# Substitution by substitution: a nanobody against ribosomal protein uS15

The target was small ribosomal subunit protein uS15 from Pseudomonadota: MSLSTEKKAAIVAEFGRDAKDTGSSEVQIALLTAQINHLQAHFAEHKKDHHGRRGLLRMVSRRRKLLDYLKRTDLALYQSTIARLGLRR

The starting binder was a nanobody (VHH): EVQLVESGGGLVQPGGSLTLSCAASGFTVSRRLMAWYRQAPGKKRELVAGINRFGRIIYMDSVKGRFTISRDNAKNSVYLQMNSLRAEDTAVYYCAAFRFTGIEVLEYWGQGTLVTVSS

The two are predicted to dock like this:
Amino acid sequence: MSLSTEKKAAIVAEFGRDAKDTGSSEVQIALLTAQINHLQAHFAEHKKDHHGRRGLLRMVSRRRKLLDYLKRTDLALYQSTIARLGLRR
Amino acid sequence: EVQLVESGGGLVQPGGSLTLSCAASGFTVSRRLMAWYRQAPGKKRELVAGINRFGRIIYMDSVKGRFTISRDNAKNSVYLQMNSLRAEDTAVYYCAAFRFTGIEVLEYWGQGTLVTVSS
């Protein structure tokens, strides 16, 4: 299951600079986070979905790469993004 | 219980104006992303305008300069002022609220209010 079009637009509205900002690192991180969380709930109920599990692992890897990039290039935005998404420990 | 109640829809001529209202209960509008969406017949529901909890406002390109979203915290309400209306603005308009919990995006929807722009 993927996020609805409405939820994707809401995430862009919350984190982006405008309604079309789907390409910035913080928006991509927010979209991946919502999709990862959505899929993790799905896999709690459907533990043998092997194709979905590979997709989840790719998303987690991509989010880590974007977070690393954002941390290197804009530390303040990185810190704000992880706090707003609940990614900090 | 969270409720969103839209009002203000109707029939209007091209170039005309309408104000949509969204009264919220069960939560505080200043603590959520509040948004207007619309759905024209045969089309997907799309974001029209949003105001987040920090006060940042966004609009879809086709409504910029014509529509204004606003929030009245004392009345716990959100408004959409629609000016210079066009036939392509005809749609059911929905008020929506989104809560970002870190784990999920919770969404709440009103029932919708119809706006018809026709000669």

Residues are numbered sequentially along each chain, not by an antibody scheme. All structures and binding effects described here were computed, and none was measured.

The site centred on the target's helix from T5 to F15 and the following loop, G16 to K20, with target N37 and R84 nearby in other helical stretches. The nanobody reached it with its framework and all three binding loops, CDR1, CDR2 and CDR3.

## 1. Positions 56 and 102

The first variant combined R to M at position 56 with G to A at position 102. Of the two designs, the start was by far the better predicted binder.

Binder R56 in CDR2 had hydrogen-bonded to the backbone of target G16, and the backbone of binder G102 in CDR3 to target N37. Methionine's side chain cannot donate such a bond, but the variant had no reliable binding pose in which to check that explanation.

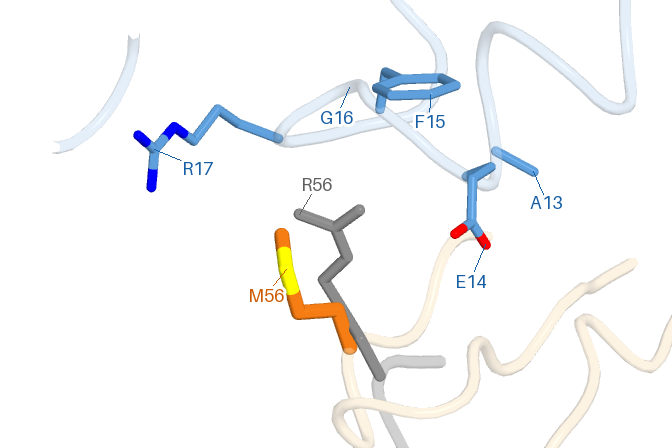
R to M at position 56 beside target G16 and R17, with the old side chain gray, the new one orange and target residues blue. Each close-up shows one of several predicted models, with close polar atoms joined by dashes; some don't hold up in repeat predictions, and the text doesn't count them.

## 2. Positions 58 and 107

Following I to H at position 58 and E to T at position 107, the target was predicted to be bound far less well than by the start.

Binder I58 in CDR2 had rested against target A13, D18 and A19, and binder E107 in CDR3 against target K7. The variant could not be placed with confidence. Either a polar ring among alanines or the loss of an acid beside lysine could have been responsible.

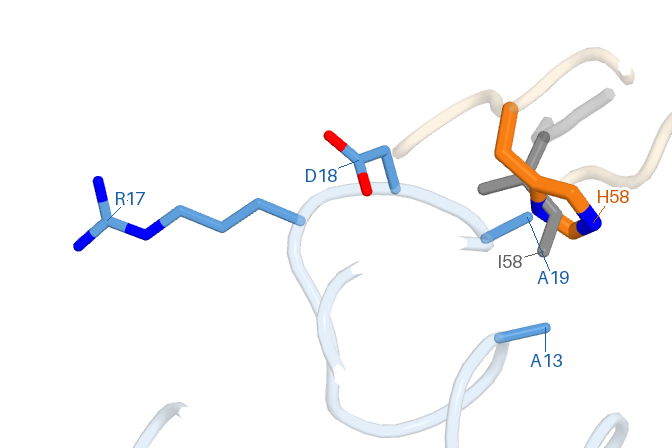
I to H at position 58, with target A13, D18 and A19.

## 3. Positions 52, 56 and 98

Introduced together, N to H at position 52, R to A at position 56 and F to L at position 98 severely compromised predicted affinity.

Binder N52 in CDR2 had only grazed target A13 and E14, while binder F98 in CDR3 covered target A10. Alanine also removed the side chain that bonded to target G16. No dependable complex emerged, and the three effects could not be separated.

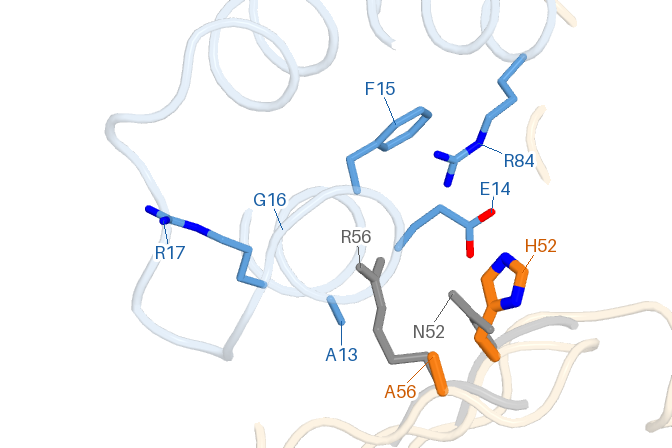
N to H at position 52 and R to A at position 56, overlaid on the earlier pose near target A13, E14 and G16.

## 4. Positions 52, 54 and 59

When N to G at position 52, F to H at position 54 and Y to P at position 59 entered CDR2, predicted binding declined steeply.

Binder F54 had leaned on target R84, whereas binder N52 and Y59 only brushed the target. Glycine and proline may have disturbed the loop's shape, though the pose was too uncertain to tell.

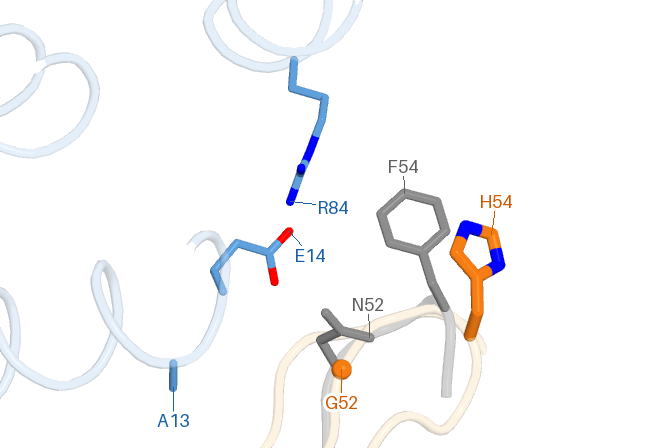
N to G at position 52 and F to H at position 54, overlaid on the earlier pose near target A13, E14 and R84.

## 5. Positions 33, 58 and 107

This variant carried L to A at position 33, I to V at position 58 and E to D at position 107. Between it and the start, the predictions strongly preferred the start.

Binder L33 in CDR1 had covered target A10 and A13. All three substitutions shortened a contacting side chain, perhaps leaving gaps, but no trustworthy pose was available to show them.

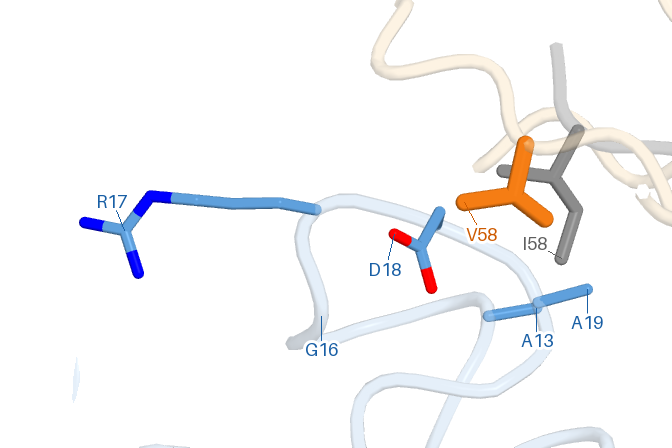
I to V at position 58, with target A13, D18 and A19.

## 6. Positions 33 and 52

After L to I at position 33 and N to Y at position 52, the target was expected to be held far more weakly than by the start.

The binding geometry was unresolved. Isoleucine branches closer to the backbone than leucine and may have fitted target A10 and A13 poorly, or tyrosine may have crowded target A13 and E14.

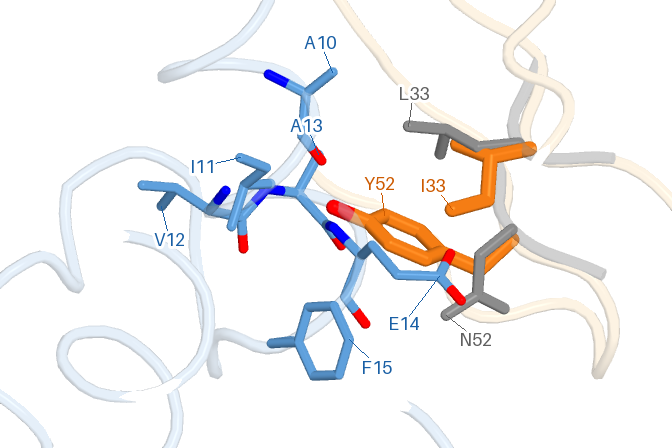
L to I at position 33 and N to Y at position 52, overlaid on the earlier pose near target A10, A13 and E14.

## 7. Positions 53 and 105

Made together, R to T at position 53 and V to I at position 105 improved predicted affinity, and both were carried forward.

Binder R53 in CDR2 had formed a salt bridge with target E14 but sat near the positive target R84. Threonine removed that like-charge pairing, nestled against E14 and hydrogen-bonded to it through both backbone and side chain. In CDR3, binder I105 kept valine's contact with target I11 but lost the backbone bond to target K7. The contacts suggested position 53 as the source of the gain, although neither substitution was tested alone.

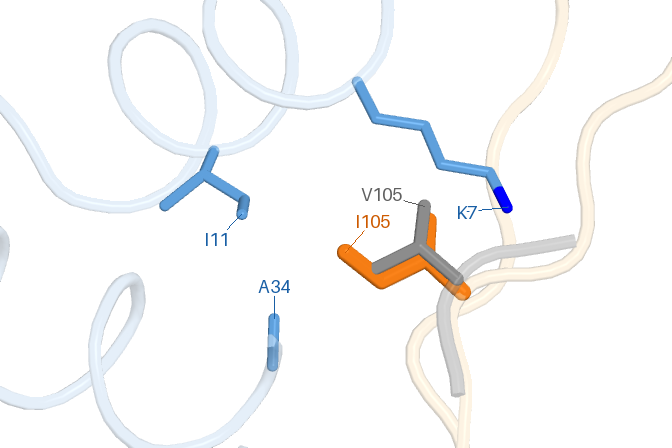
V to I at position 105, with target K7, I11 and A34.

## 8. Position 53

When T to D at position 53 was introduced into the best design so far, predicted binding held about steady. Threonine stayed.

Aspartate gave up the hydrogen bonds to target E14 and put a like charge beside it, but gained a salt bridge with target R84. Binder R56 also lost contact with target R17. Between two opposite target charges, the gains and losses plausibly cancelled.

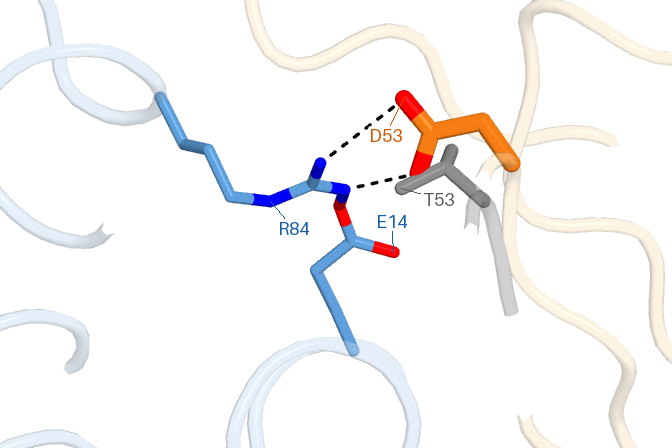
T to D at position 53, with target E14 and R84.

## 9. Positions 33 and 103

Pairing L to T at position 33 with I to P at position 103 left the best design so far as the better predicted binder.

Binder T33 traded packing against target A10 and A13 for a hydrogen bond to E14. Binder P103 in CDR3 kept the backbone bond to target N37 and added packing there. However, binder G102 lost its bond to N37, and binder T53 its backbone bond and packing with E14. The new contacts apparently did not repay these losses.

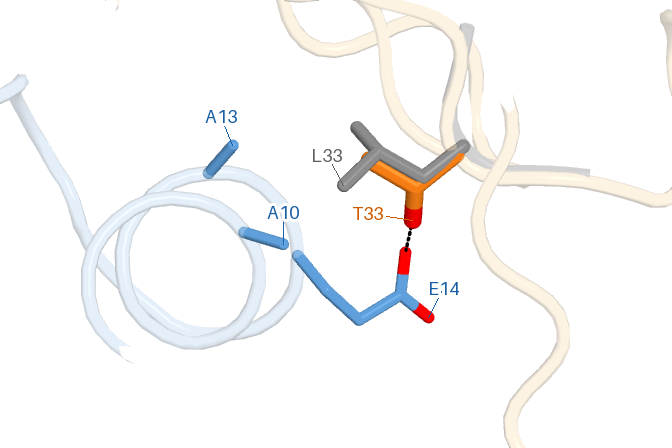
L to T at position 33, with target A10, A13 and E14.

## 10. Position 54

Following F to L at position 54, the target was predicted to be bound far better, and this variant became the best design so far.

Leucine lay against target R84, as phenylalanine had. Elsewhere, binder I105 gained a backbone bond to target K7, while binder R56 lost contact with target R17. The smaller side chain may have let the nanobody settle more comfortably, but the contacts did not explain so large a gain.

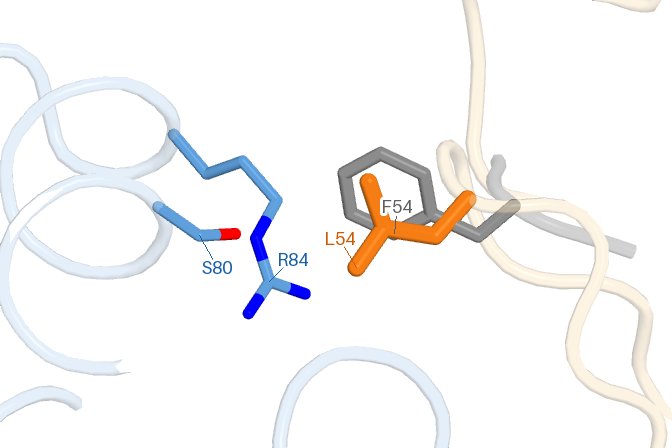
F to L at position 54, with target S80 and R84.

## 11. Position 53

Introduced into this new design, T to H at position 53 gave a much lower predicted affinity.

Histidine scarcely reached target E14, losing threonine's hydrogen bonds and packing, and binder L54 came away from target R84. Unlike aspartate earlier, the bulkier ring supplied no compensating salt bridge, which may account for the difference.

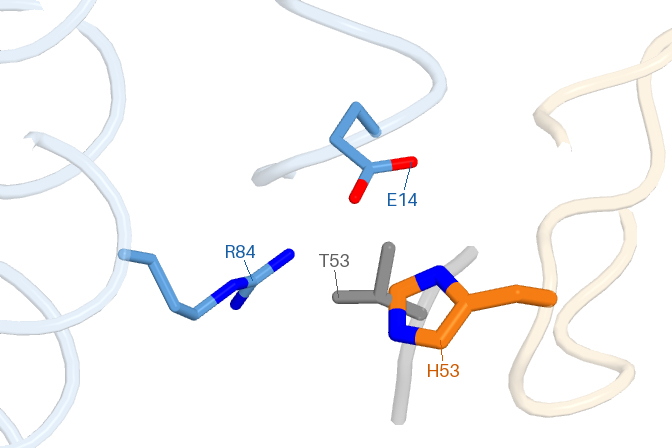
T to H at position 53, with target E14 and R84.

## 12. Position 100

When F to R at position 100 was made in CDR3, computed binding fell sharply.

Binder F100 had sat among target I11, E14, F15 and L85. The variant had no convincing pose. This largely hydrophobic patch probably could not accommodate a charged group, even with E14 nearby.

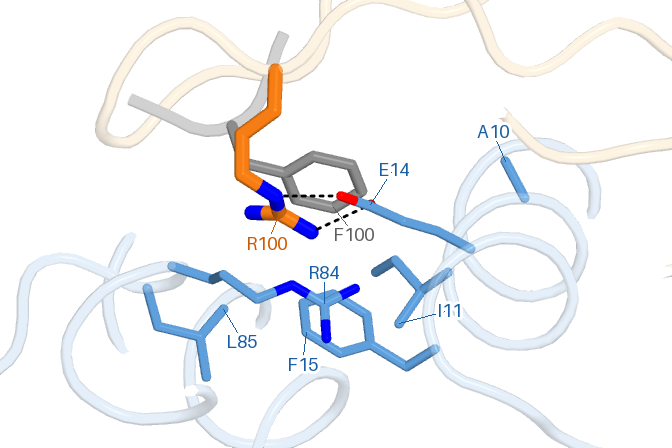
F to R at position 100, with target I11, E14, F15 and L85.

## 13. Positions 32, 58 and 102

This variant joined R to L at position 32, I to V at position 58 and G to A at position 102. It was a better predicted binder than the best design so far, and all three were kept.

Binder position 32 in CDR1 made no lasting target contact before or after. Binder V58 preserved the packing against target A13, D18 and A19, while binder A102 kept the backbone bond to target N37 and newly touched G86. Binder R45 and R56 gained packing against target E6 and R17, respectively.

No single substitution could be credited. V58 and A102 had both appeared in poorly ranked variants, a reminder that a losing combination does not rule out each of its members.

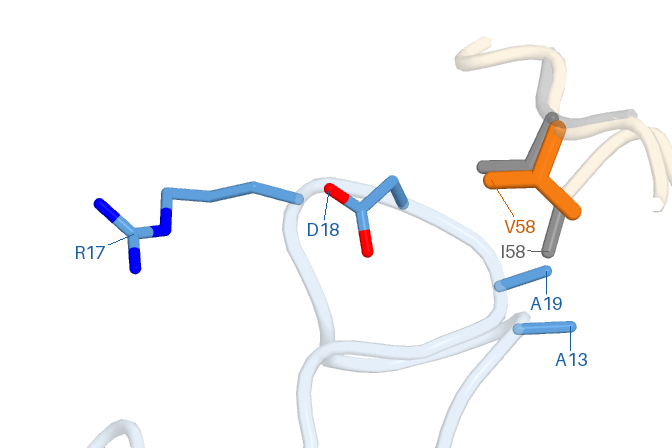
I to V at position 58, with target A13, R17, D18 and A19.

## 14. Positions 33, 98 and 107

After L to I at position 33, F to L at position 98 and E to R at position 107, the target was expected to be bound far more weakly than by the best design so far.

Binder L33 and F98 had shared target A10, and binder E107 had lain against target K7. Reshaping the cover over A10 or placing a positive charge near K7 could each have hurt, but no reliable pose distinguished them.

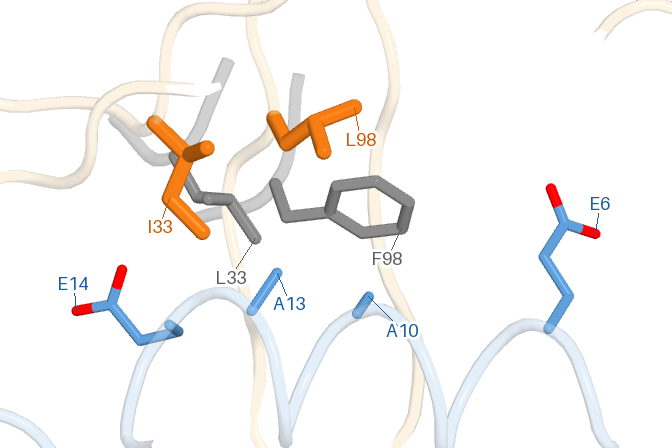
L to I at position 33 and F to L at position 98, with target E6, A10 and A13.

## 15. Positions 33 and 100

Together, L to M at position 33 and F to L at position 100 greatly reduced modelled affinity.

Binder M33 still covered target A10 and A13, but binder L100 retained only target E14, losing I11 and F15. New contacts from binder F98 to target K7 and binder I105 to target A34 did not compensate. The missing aromatic ring was the likelier cause, though it was not isolated.

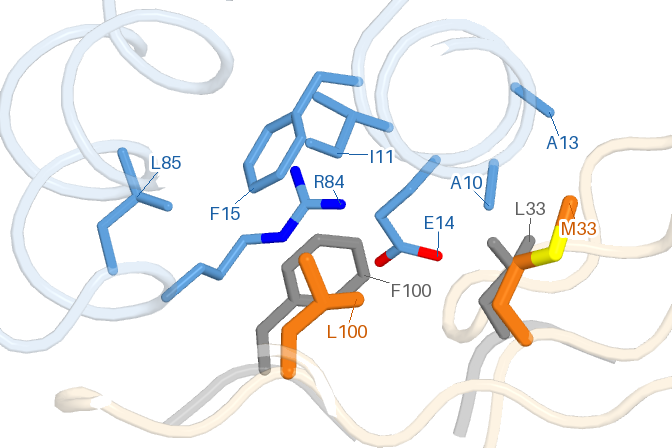
F to L at position 100 and L to M at position 33, with target A10, I11, A13, E14 and F15.

## 16. Position 33

When L to D at position 33 was introduced alone, predicted binding dropped far below that of the best design so far.

The complex could not be modelled confidently. Aspartate would have replaced the nonpolar cover over target A10 and A13 with a negative charge near E14, probably a double penalty.

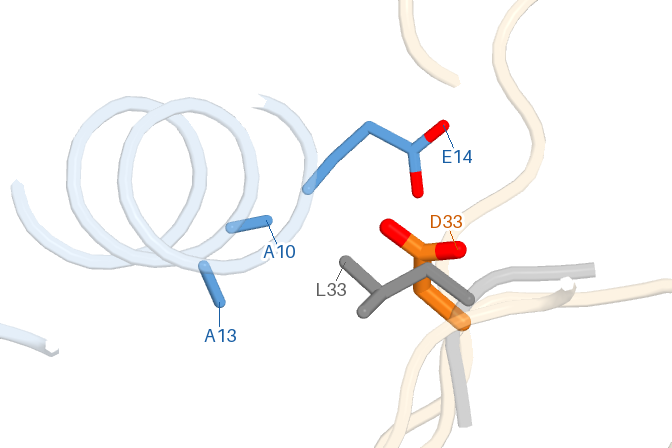
L to D at position 33, with target A10, A13 and E14.

## 17. Position 33

With L to N at position 33, the variant was a far weaker predicted binder than the best design so far.

Asparagine hydrogen-bonded to target E14 but abandoned A10 and A13, as threonine had. Since it is neutral and close to leucine in size, the result suggested that nonpolar packing mattered more here than an added hydrogen bond.

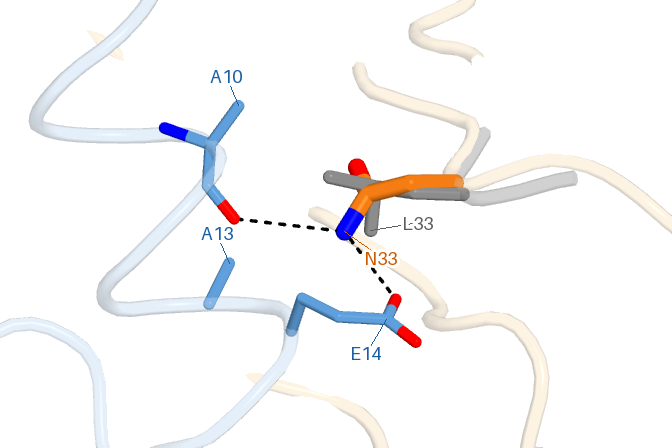
L to N at position 33, with target A10, A13 and E14.

## What the target wants from a binder

The best design overall came from variant 13: EVQLVESGGGLVQPGGSLTLSCAASGFTVSRLLMAWYRQAPGKKRELVAGINTLGRIVYMDSVKGRFTISRDNAKNSVYLQMNSLRAEDTAVYYCAAFRFTAIEILEYWGQGTLVTVSS

It carried L32, T53, L54, V58, A102 and I105, had a confidently modelled interface and was predicted to bind far better than the start.

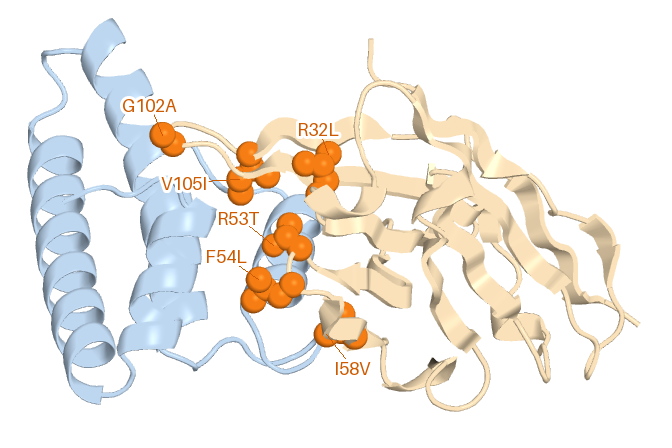
The final complex, with the target pale blue, the binder pale orange and side chains that differ from the start as orange spheres.

The predictions favored nonpolar cover for the target's helix: binder leucine 33 over target A10 and A13, and phenylalanine 100 against I11, E14 and F15, flanked by binder F98 and I105. In CDR2 they favored a small polar residue at 53, leucine over phenylalanine at 54 beside target R84, and an aliphatic residue at 58. Binder A102 touched target G86 while bonding to N37, though its benefit was seen only in combination.

The binder's framework completed the interface, with Y37, R45 and W109 around target E6, L47 on target A9 and D61 paired with target K20. None of these was varied.

The predictions argued against polar or charged residues at 33, histidine at 53 and arginine at 100. Above all, they disfavored giving up hydrophobic packing on the helix, even in exchange for a new hydrogen bond.